Q: The target is a HicB-like antitoxin of toxin-antitoxin system domain-containing protein from Planktothrix.

Target sequence: MDNNNKQVYNYTVILQKEPEVGYHAFCPILKGCHSQGDSFEEAIDNITEAIELYIESLRADDQPIPREDLIVKPLRILA

Starting minibinder: MSLSELVKLFIKIIKDIMKDIRKLEKIVKENGPDKDKEIKFLKKYARKLRFLIPQLEIGLKNAKEPNEAAEFALKISQALLRRIERRLKELQ

Co-folded model of the target and the binder:
């Protein structure tokens, strides 16, 4: 087993509190990447696993792994 | 079953798998490895994924519009099934 093939990838995840219970999480640059958890930590763990599996899938298909080129800027709007 | 419902099913399967993985890790830490429990766990989720994948494939093939969530669900489900099948071979 070759552990030297692991790389660190940085992806931004956004969590939104669900109306009833838990959190919905998504990764903006990975289209369709969503997860859910009953707690903040669970939602993070679940989307982390989903992203890891997605990267594994891309490598198996010899496809490029998306590089995050995302800027997050909170705006303050007077209305 | 609609693509939207299939995506919800995928999310639930992943959530349940992660809960079972955390349970198994706790058992291993407290009592050592339990091969039979791991095999039962893996076979259960392999069956659920083998059910989900063809439905996603058909739904995506017949869809009039792209569905990014369903495409993601299909890719992840296939990768997870491959990982599970590989682990089952190792345990047998």
């Amino acid at each position: 087993m070759d552990n030297n093939n692991k790389q660190v990838y940085n992806y931004t995840v956004i969590l939104q509190k669900e109306p009833e219970v838990g959190y919905h999480a998504f990764c903006p640059i990975l289209k369709g990447c969503h997860s859910q958890g009953d707690s903040f930590e669970e939602a993070i763990d679940n989307i982390t696993e989903a992203i890891e599996l997605y990267i594994e899938s891309l490598r198996a298909d010899d496809q490029p792994i998306p590089r995050e080129d995302l800027i997050v800027k909170p705006l303050r709007i007077l209305a | 079953m609609s693509l939207s419902e299939l995506v919800k099913l995928f999310i639930k399967i992943i959530k349940d798998i992660m809960k079972d993985i955390r349970k198994l890790e706790k058992i291993v830490k407290e009592n050592g490895p339990d091969k039979d429990k791991e095999i039962k766990f893996l076979k259960k989720y392999a069956r659920k994924l083998r059910f989900l994948i063809p439905q996603l494939e058909i739904g995506l093939k017949n869809a009039k519009e792209p569905n990014e969530a369903a495409e993601f669900a299909l890719k992840i489900s296939q990768a997870l099934l491959r990982r599970i099948e590989r682990r089952l071979k190792e345990l047998q």

A: All structures and shifts in binding described here are computed, and none is confirmed by measurement.

Q: What consequence does tryptophan in place of the binder's Glu68 have for binding?

A: Binding is predicted to weaken. Glu68, on helix 3, rests against the target's Lys31, whereas the tryptophan candidate has no reliable placement on the target. A bulky, uncharged ring may be a poorer neighbour for that lysine than a flexible acid. The starting sequence remains the working design.

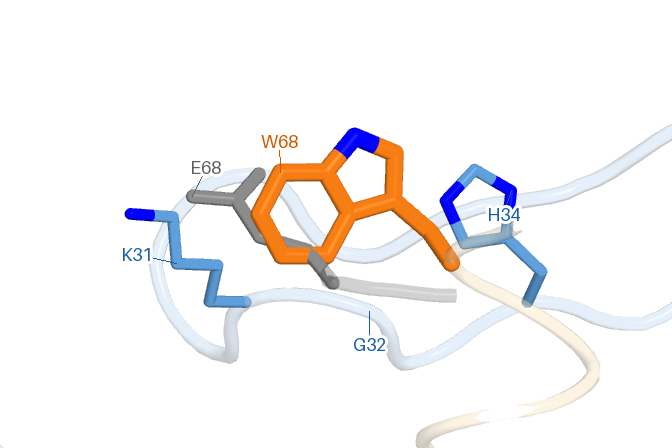
Tryptophan (orange) in place of the binder's Glu68 (gray), with the target's Lys31, Gly32 and His34 in blue. Here and below, any dashes link polar atoms that lie close in one sampled model; some don't hold up in repeat predictions, and the text doesn't count them.

Q: Is glutamate in place of Lys12 a gain, a loss or neutral for binding?

A: Neutral, by prediction. Neither side chain makes lasting contact with the target from this helix 1 position, which probably explains why even reversing the charge matters little. The working design keeps lysine.

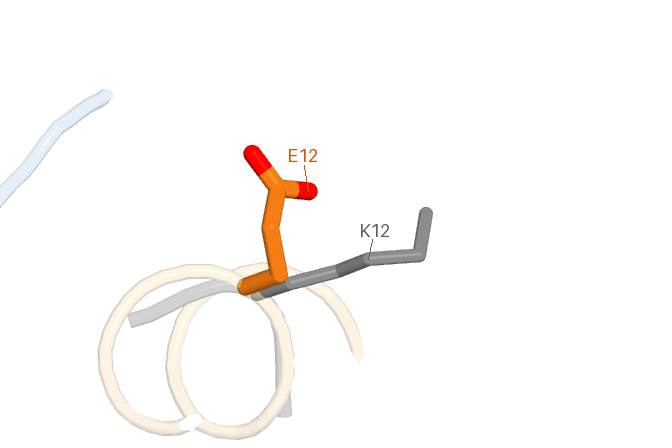
Glutamate in place of the binder's Lys12, with no target residue close enough to draw.

Q: With threonine in place of Ile11, how well does the binder bind?

A: About as well as before, the predictions suggest. Ile11, on helix 1, only grazes the target's His34 and Gln36, and the smaller, polar threonine holds no consistent contact. Elsewhere, the binder's Met18 loses touch with the target's Asn46, and the binder's Arg22 loses its salt bridge to the target's Asp45, apparently at little cost. The change is not kept.

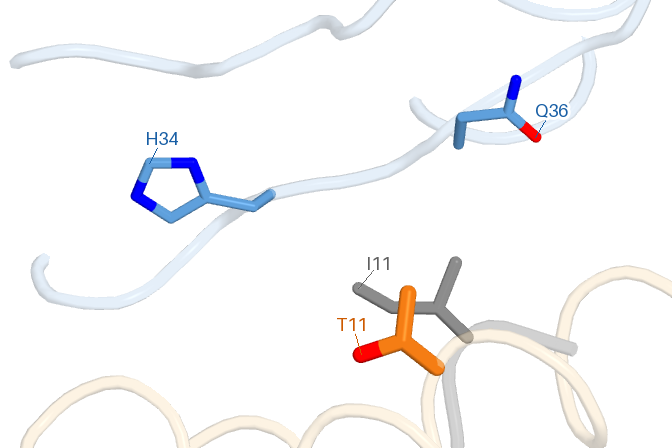
Threonine in place of the binder's Ile11, with the target's His34 and Gln36.

Q: Does histidine in place of Met18 improve recognition of the target?

A: No, predicted recognition worsens. Met18 reaches from helix 1 to lie against Asn46 and Glu49 on a target helix. With histidine, the bound arrangement is uncertain. Methionine's flexible, nonpolar chain can plausibly follow that surface in a way that a rigid, polar ring cannot, and it stays.

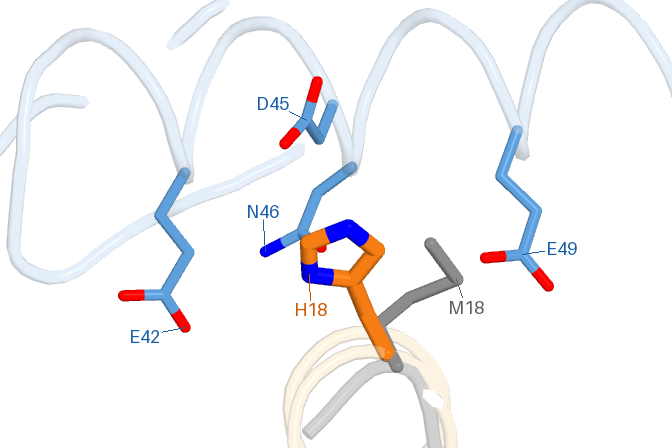
Histidine in place of the binder's Met18, with the target's Glu42, Asp45, Asn46 and Glu49.

Q: I only have budget for candidates that improve binding. Does asparagine in place of Glu68 qualify?

A: It doesn't; computed binding goes down, so glutamate stays. No dependable complex emerges to show what becomes of the contact with the target's Lys31. Since small asparagine and large tryptophan both do worse, bulk alone is an unlikely explanation. Both remove a negative charge near that lysine, which may matter even though no salt bridge is modelled there.

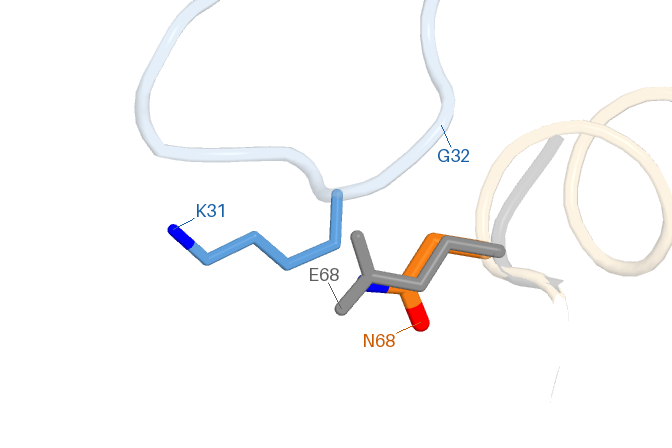
Asparagine in place of the binder's Glu68, overlaid on the earlier design's pose, with the target's Lys31 and Gly32.

Q: What happens to binding with tryptophan in place of Phe72?

A: It is predicted to become much weaker. Phe72, on helix 3, nestles between Gly32 and Cys33 of a target loop and Ala50 and Tyr54 of a target helix. The tryptophan candidate cannot be positioned with confidence. Its double ring is still aromatic but may be too large for that space, and the change is dropped.

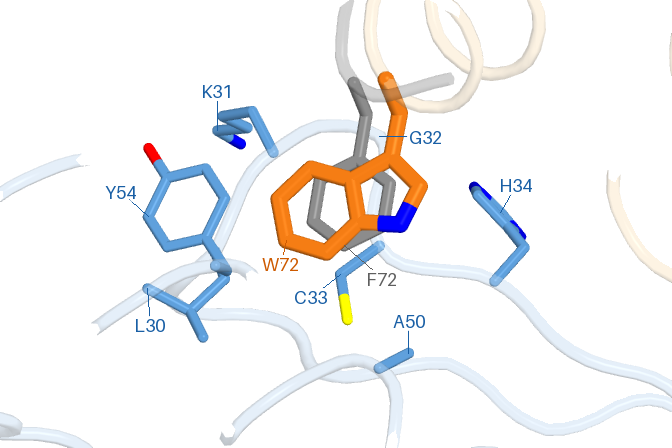
Tryptophan in place of the binder's Phe72, with target residues including Gly32, Cys33, Ala50 and Tyr54.

Q: How would you label methionine in place of Arg83: gain, loss or neutral?

A: A predicted loss. Arg83, on helix 3, forms salt bridges with the target's Glu49 and Glu56 and leans on Leu53 between them. Methionine could in principle supply the nonpolar contact, but it has no charge for the glutamates, and its candidate lacks a trustworthy bound structure. Arginine stays.

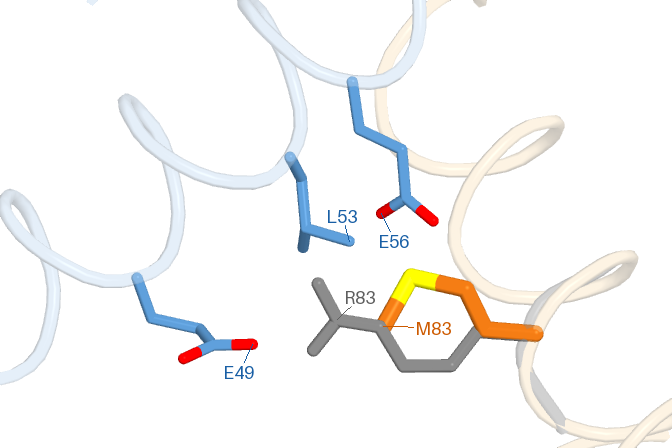
Methionine in place of the binder's Arg83, overlaid on the earlier design's pose, with the target's Glu49, Leu53 and Glu56.

Q: How well does the binder do with aspartate in place of Arg83?

A: It is expected to bind far less well, so this is set aside too. The new contacts are unresolved, but a short acid now stands where arginine bridges the target's Glu49 and Glu56. That probably trades attraction for repulsion and gives up the reach to the target's Leu53.

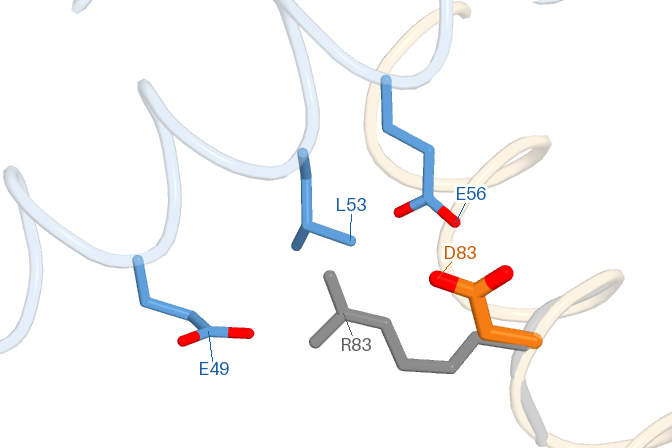
Aspartate in place of the binder's Arg83, overlaid on the earlier design's pose, with the target's Glu49, Leu53 and Glu56.

Q: Does glutamine in place of Lys75 confer better recognition?

A: No; modelled recognition is essentially unaffected. Lys75, on helix 3, lies against the target's Tyr54 and pairs with its Asp61. Glutamine keeps the tyrosine contact without the salt bridge, and the bridge from the binder's Arg22 to the target's Asp45 also disappears. Those charge pairs seem dispensable, but with no gain the working design keeps lysine.

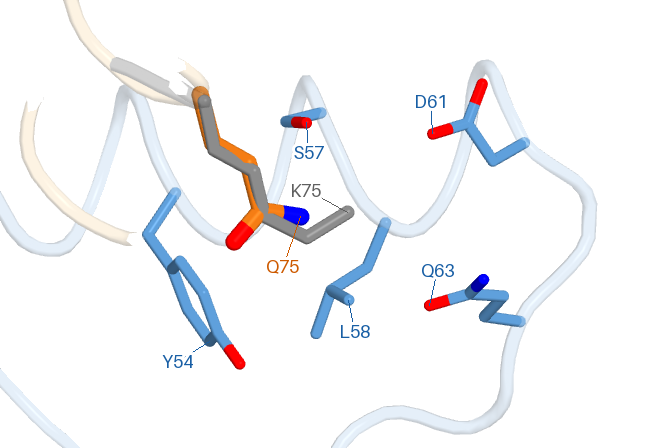
Glutamine in place of the binder's Lys75, with target residues including Tyr54, Ser57 and Asp61.

Q: If I pay only for stronger binding, does arginine in place of Phe72 make the cut?

A: It doesn't; predicted binding falls sharply. Phenylalanine's contacts with the target's Gly32, Cys33, Ala50 and Tyr54 give way to an ill-defined complex. Burying a charge in this largely nonpolar patch, with no acid among those partners, is likely to be costly. Phenylalanine stays.

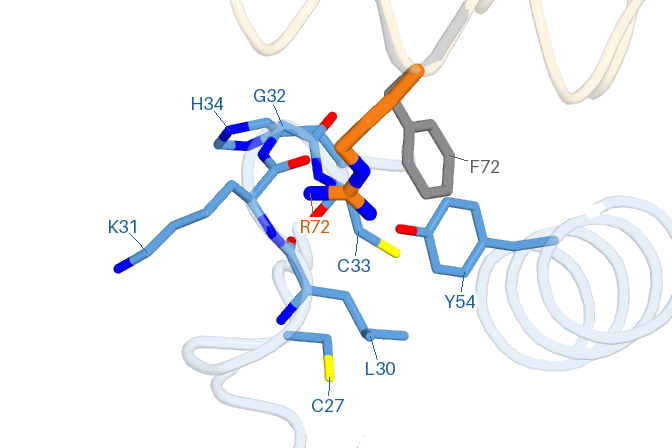
Arginine in place of the binder's Phe72, overlaid on the earlier design's pose, with target residues including Gly32, Cys33 and Tyr54.

Q: What effect does tyrosine in place of Phe72 have?

A: Binding becomes much weaker in the prediction, and the change is dropped. Tyrosine adds only a hydroxyl to the ring that sits between the target's loop and helix, yet no convincing bound arrangement remains. Tryptophan, arginine and tyrosine are all larger and more polar than phenylalanine, which suggests a snug site with little tolerance for extra size, polarity or both.

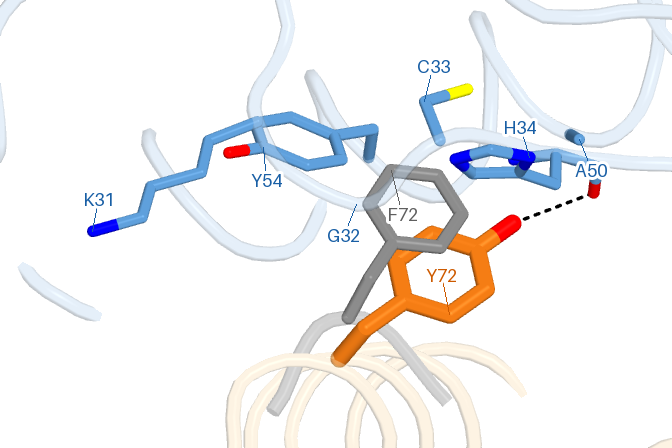
Tyrosine in place of the binder's Phe72, with target residues including Gly32, Cys33, Ala50 and Tyr54.

Q: Gain, loss or neutral for glutamine in place of Arg83?

A: A large predicted loss, so arginine remains. Glutamine can form hydrogen bonds, but it cannot replace the salt bridges to the target's Glu49 and Glu56, and where this candidate would sit is unclear. Methionine, aspartate and glutamine all lack the positive charge, which looks like the common cause.

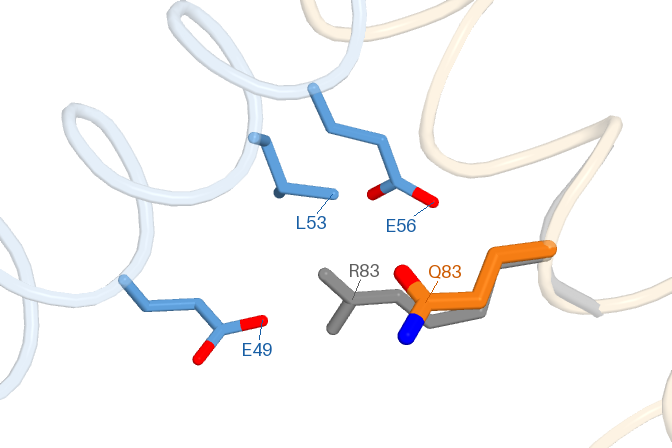
Glutamine in place of the binder's Arg83, overlaid on the earlier design's pose, with the target's Glu49, Leu53 and Glu56.

Q: After putting tyrosine in place of Phe10, how well does the binder bind?

A: Better than before, according to the prediction. Phe10, on helix 1, has no persistent contact with the target, while tyrosine brushes the target's His34 and Ala50. The binder's neighbouring Ile11 also settles against Ser35 on a target strand. The hydroxyl's extra reach may help seat this part of the helix, though its own contacts are light. Tyr10 joins the working design.

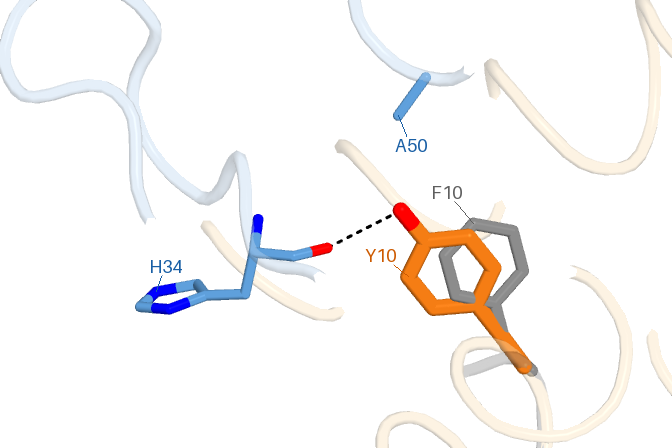
Tyrosine in place of the binder's Phe10, with the target's His34 and Ala50.

Q: With Tyr10 present, does methionine in place of Arg83 improve recognition?

A: No, computed recognition is far worse than for the working design. Arginine still links the target's Glu49 and Glu56 across Leu53, and methionine again leaves the complex poorly defined. The gain on helix 1 does not appear to make up for losing those salt bridges, so Arg83 is retained.

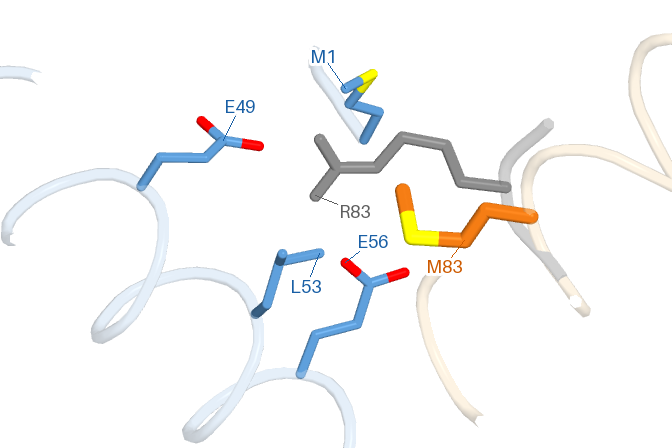
Methionine in place of the binder's Arg83, with target residues including Glu49, Leu53 and Glu56.

Q: Does valine in place of Ile76 earn a place in a budget reserved for improved binding?

A: It does; predicted binding goes up by a large margin. Ile76, on helix 3, presses against the target's Leu53 and Tyr54. Valine keeps both contacts and adds the target's Ala50, despite being one carbon smaller. A shorter branched side chain may let the two helices fit together more closely. The working design now carries Tyr10 and Val76.

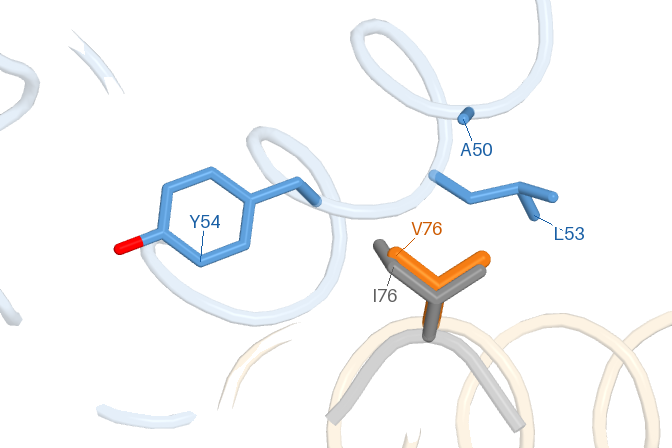
Valine in place of the binder's Ile76, with the target's Ala50, Leu53 and Tyr54.

Q: What does tyrosine in place of Ile17 do to binding?

A: Binding is predicted to become stronger. Neither residue at this helix 1 position stays in touch with the target, so the contacts do not explain the gain. An effect on the binder's own packing is possible, but that is conjecture. Tyr17 is carried forward.

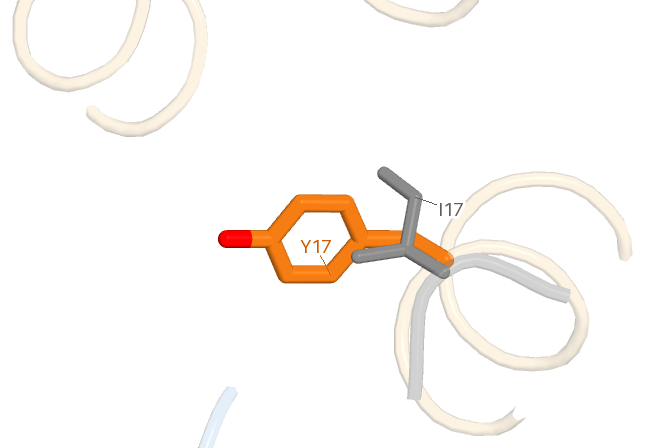
Tyrosine in place of the binder's Ile17, with no target residue near enough to draw.

Q: Does tyrosine in place of Arg22 count as a gain, a loss or neutral?

A: Neutral, as modelled. In the working design, Arg22 on helix 1 forms a salt bridge with the target's Asp45, while tyrosine finds no regular partner. This agrees with the earlier candidates that shed the same bridge at little cost, perhaps because water readily replaces it. The change is not adopted.

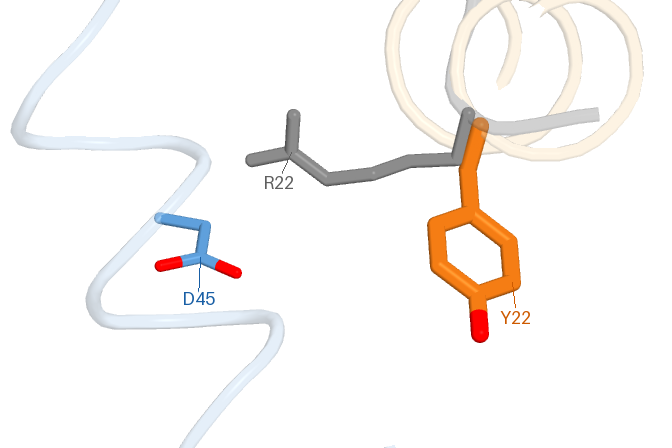
Tyrosine in place of the binder's Arg22, with the target's Asp45.

Q: Which design comes out best overall?

A: The one combining tyrosine in place of Phe10, tyrosine in place of Ile17 and valine in place of Ile76. It is predicted to bind far better than the start, and its interface is modelled with confidence.

Final sequence: MSLSELVKLYIKIIKDYMKDIRKLEKIVKENGPDKDKEIKFLKKYARKLRFLIPQLEIGLKNAKEPNEAAEFALKVSQALLRRIERRLKELQ

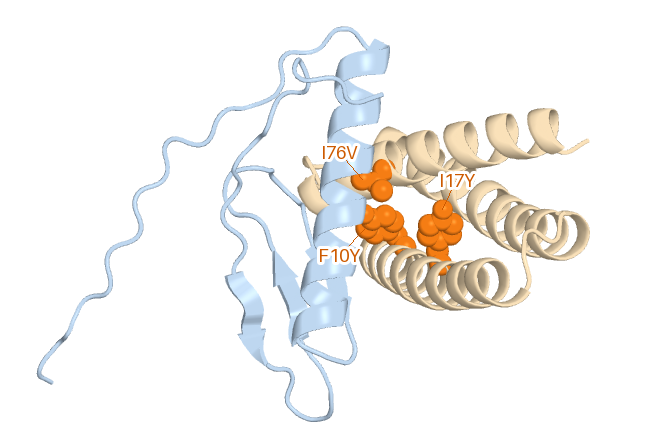
The whole final complex, with the target pale blue, the binder pale orange and the side chains that differ from the start as orange spheres.

Q: What does this target want from a binder?

A: The predictions favor a closely fitted nonpolar centre on binder helix 3. That means phenylalanine at 72 against the target's Gly32, Cys33, Ala50 and Tyr54, and valine rather than isoleucine at 76. The binder's Ala79 and Leu80 also meet the target's Leu53, though no candidate varies them. Charges flank this centre: arginine at 83 for the target's Glu49 and Glu56, and glutamate at 68 beside the target's Lys31.

On helix 1, they favor flexible methionine at 18 against the target's Asp45, Asn46 and Glu49, plus tyrosines at 10 and 17, the latter for reasons the contacts leave open. In the final model, the binder's Ile11 lies along the target's Ser35 and Gln36. The binder's Lys15 engages the target's Gln36 and Asp38, and the binder's Lys19 pairs with the target's Asp38 and Glu42, though the need for these lysines is untested.

Binder positions 11, 12, 22 and 75 each tolerate the one replacement tried, so a modelled contact, even a salt bridge, is not necessarily an important one. The predictions argue against larger or more polar side chains at 72, removing the positive charge at 83, histidine at 18, and tryptophan or asparagine at 68.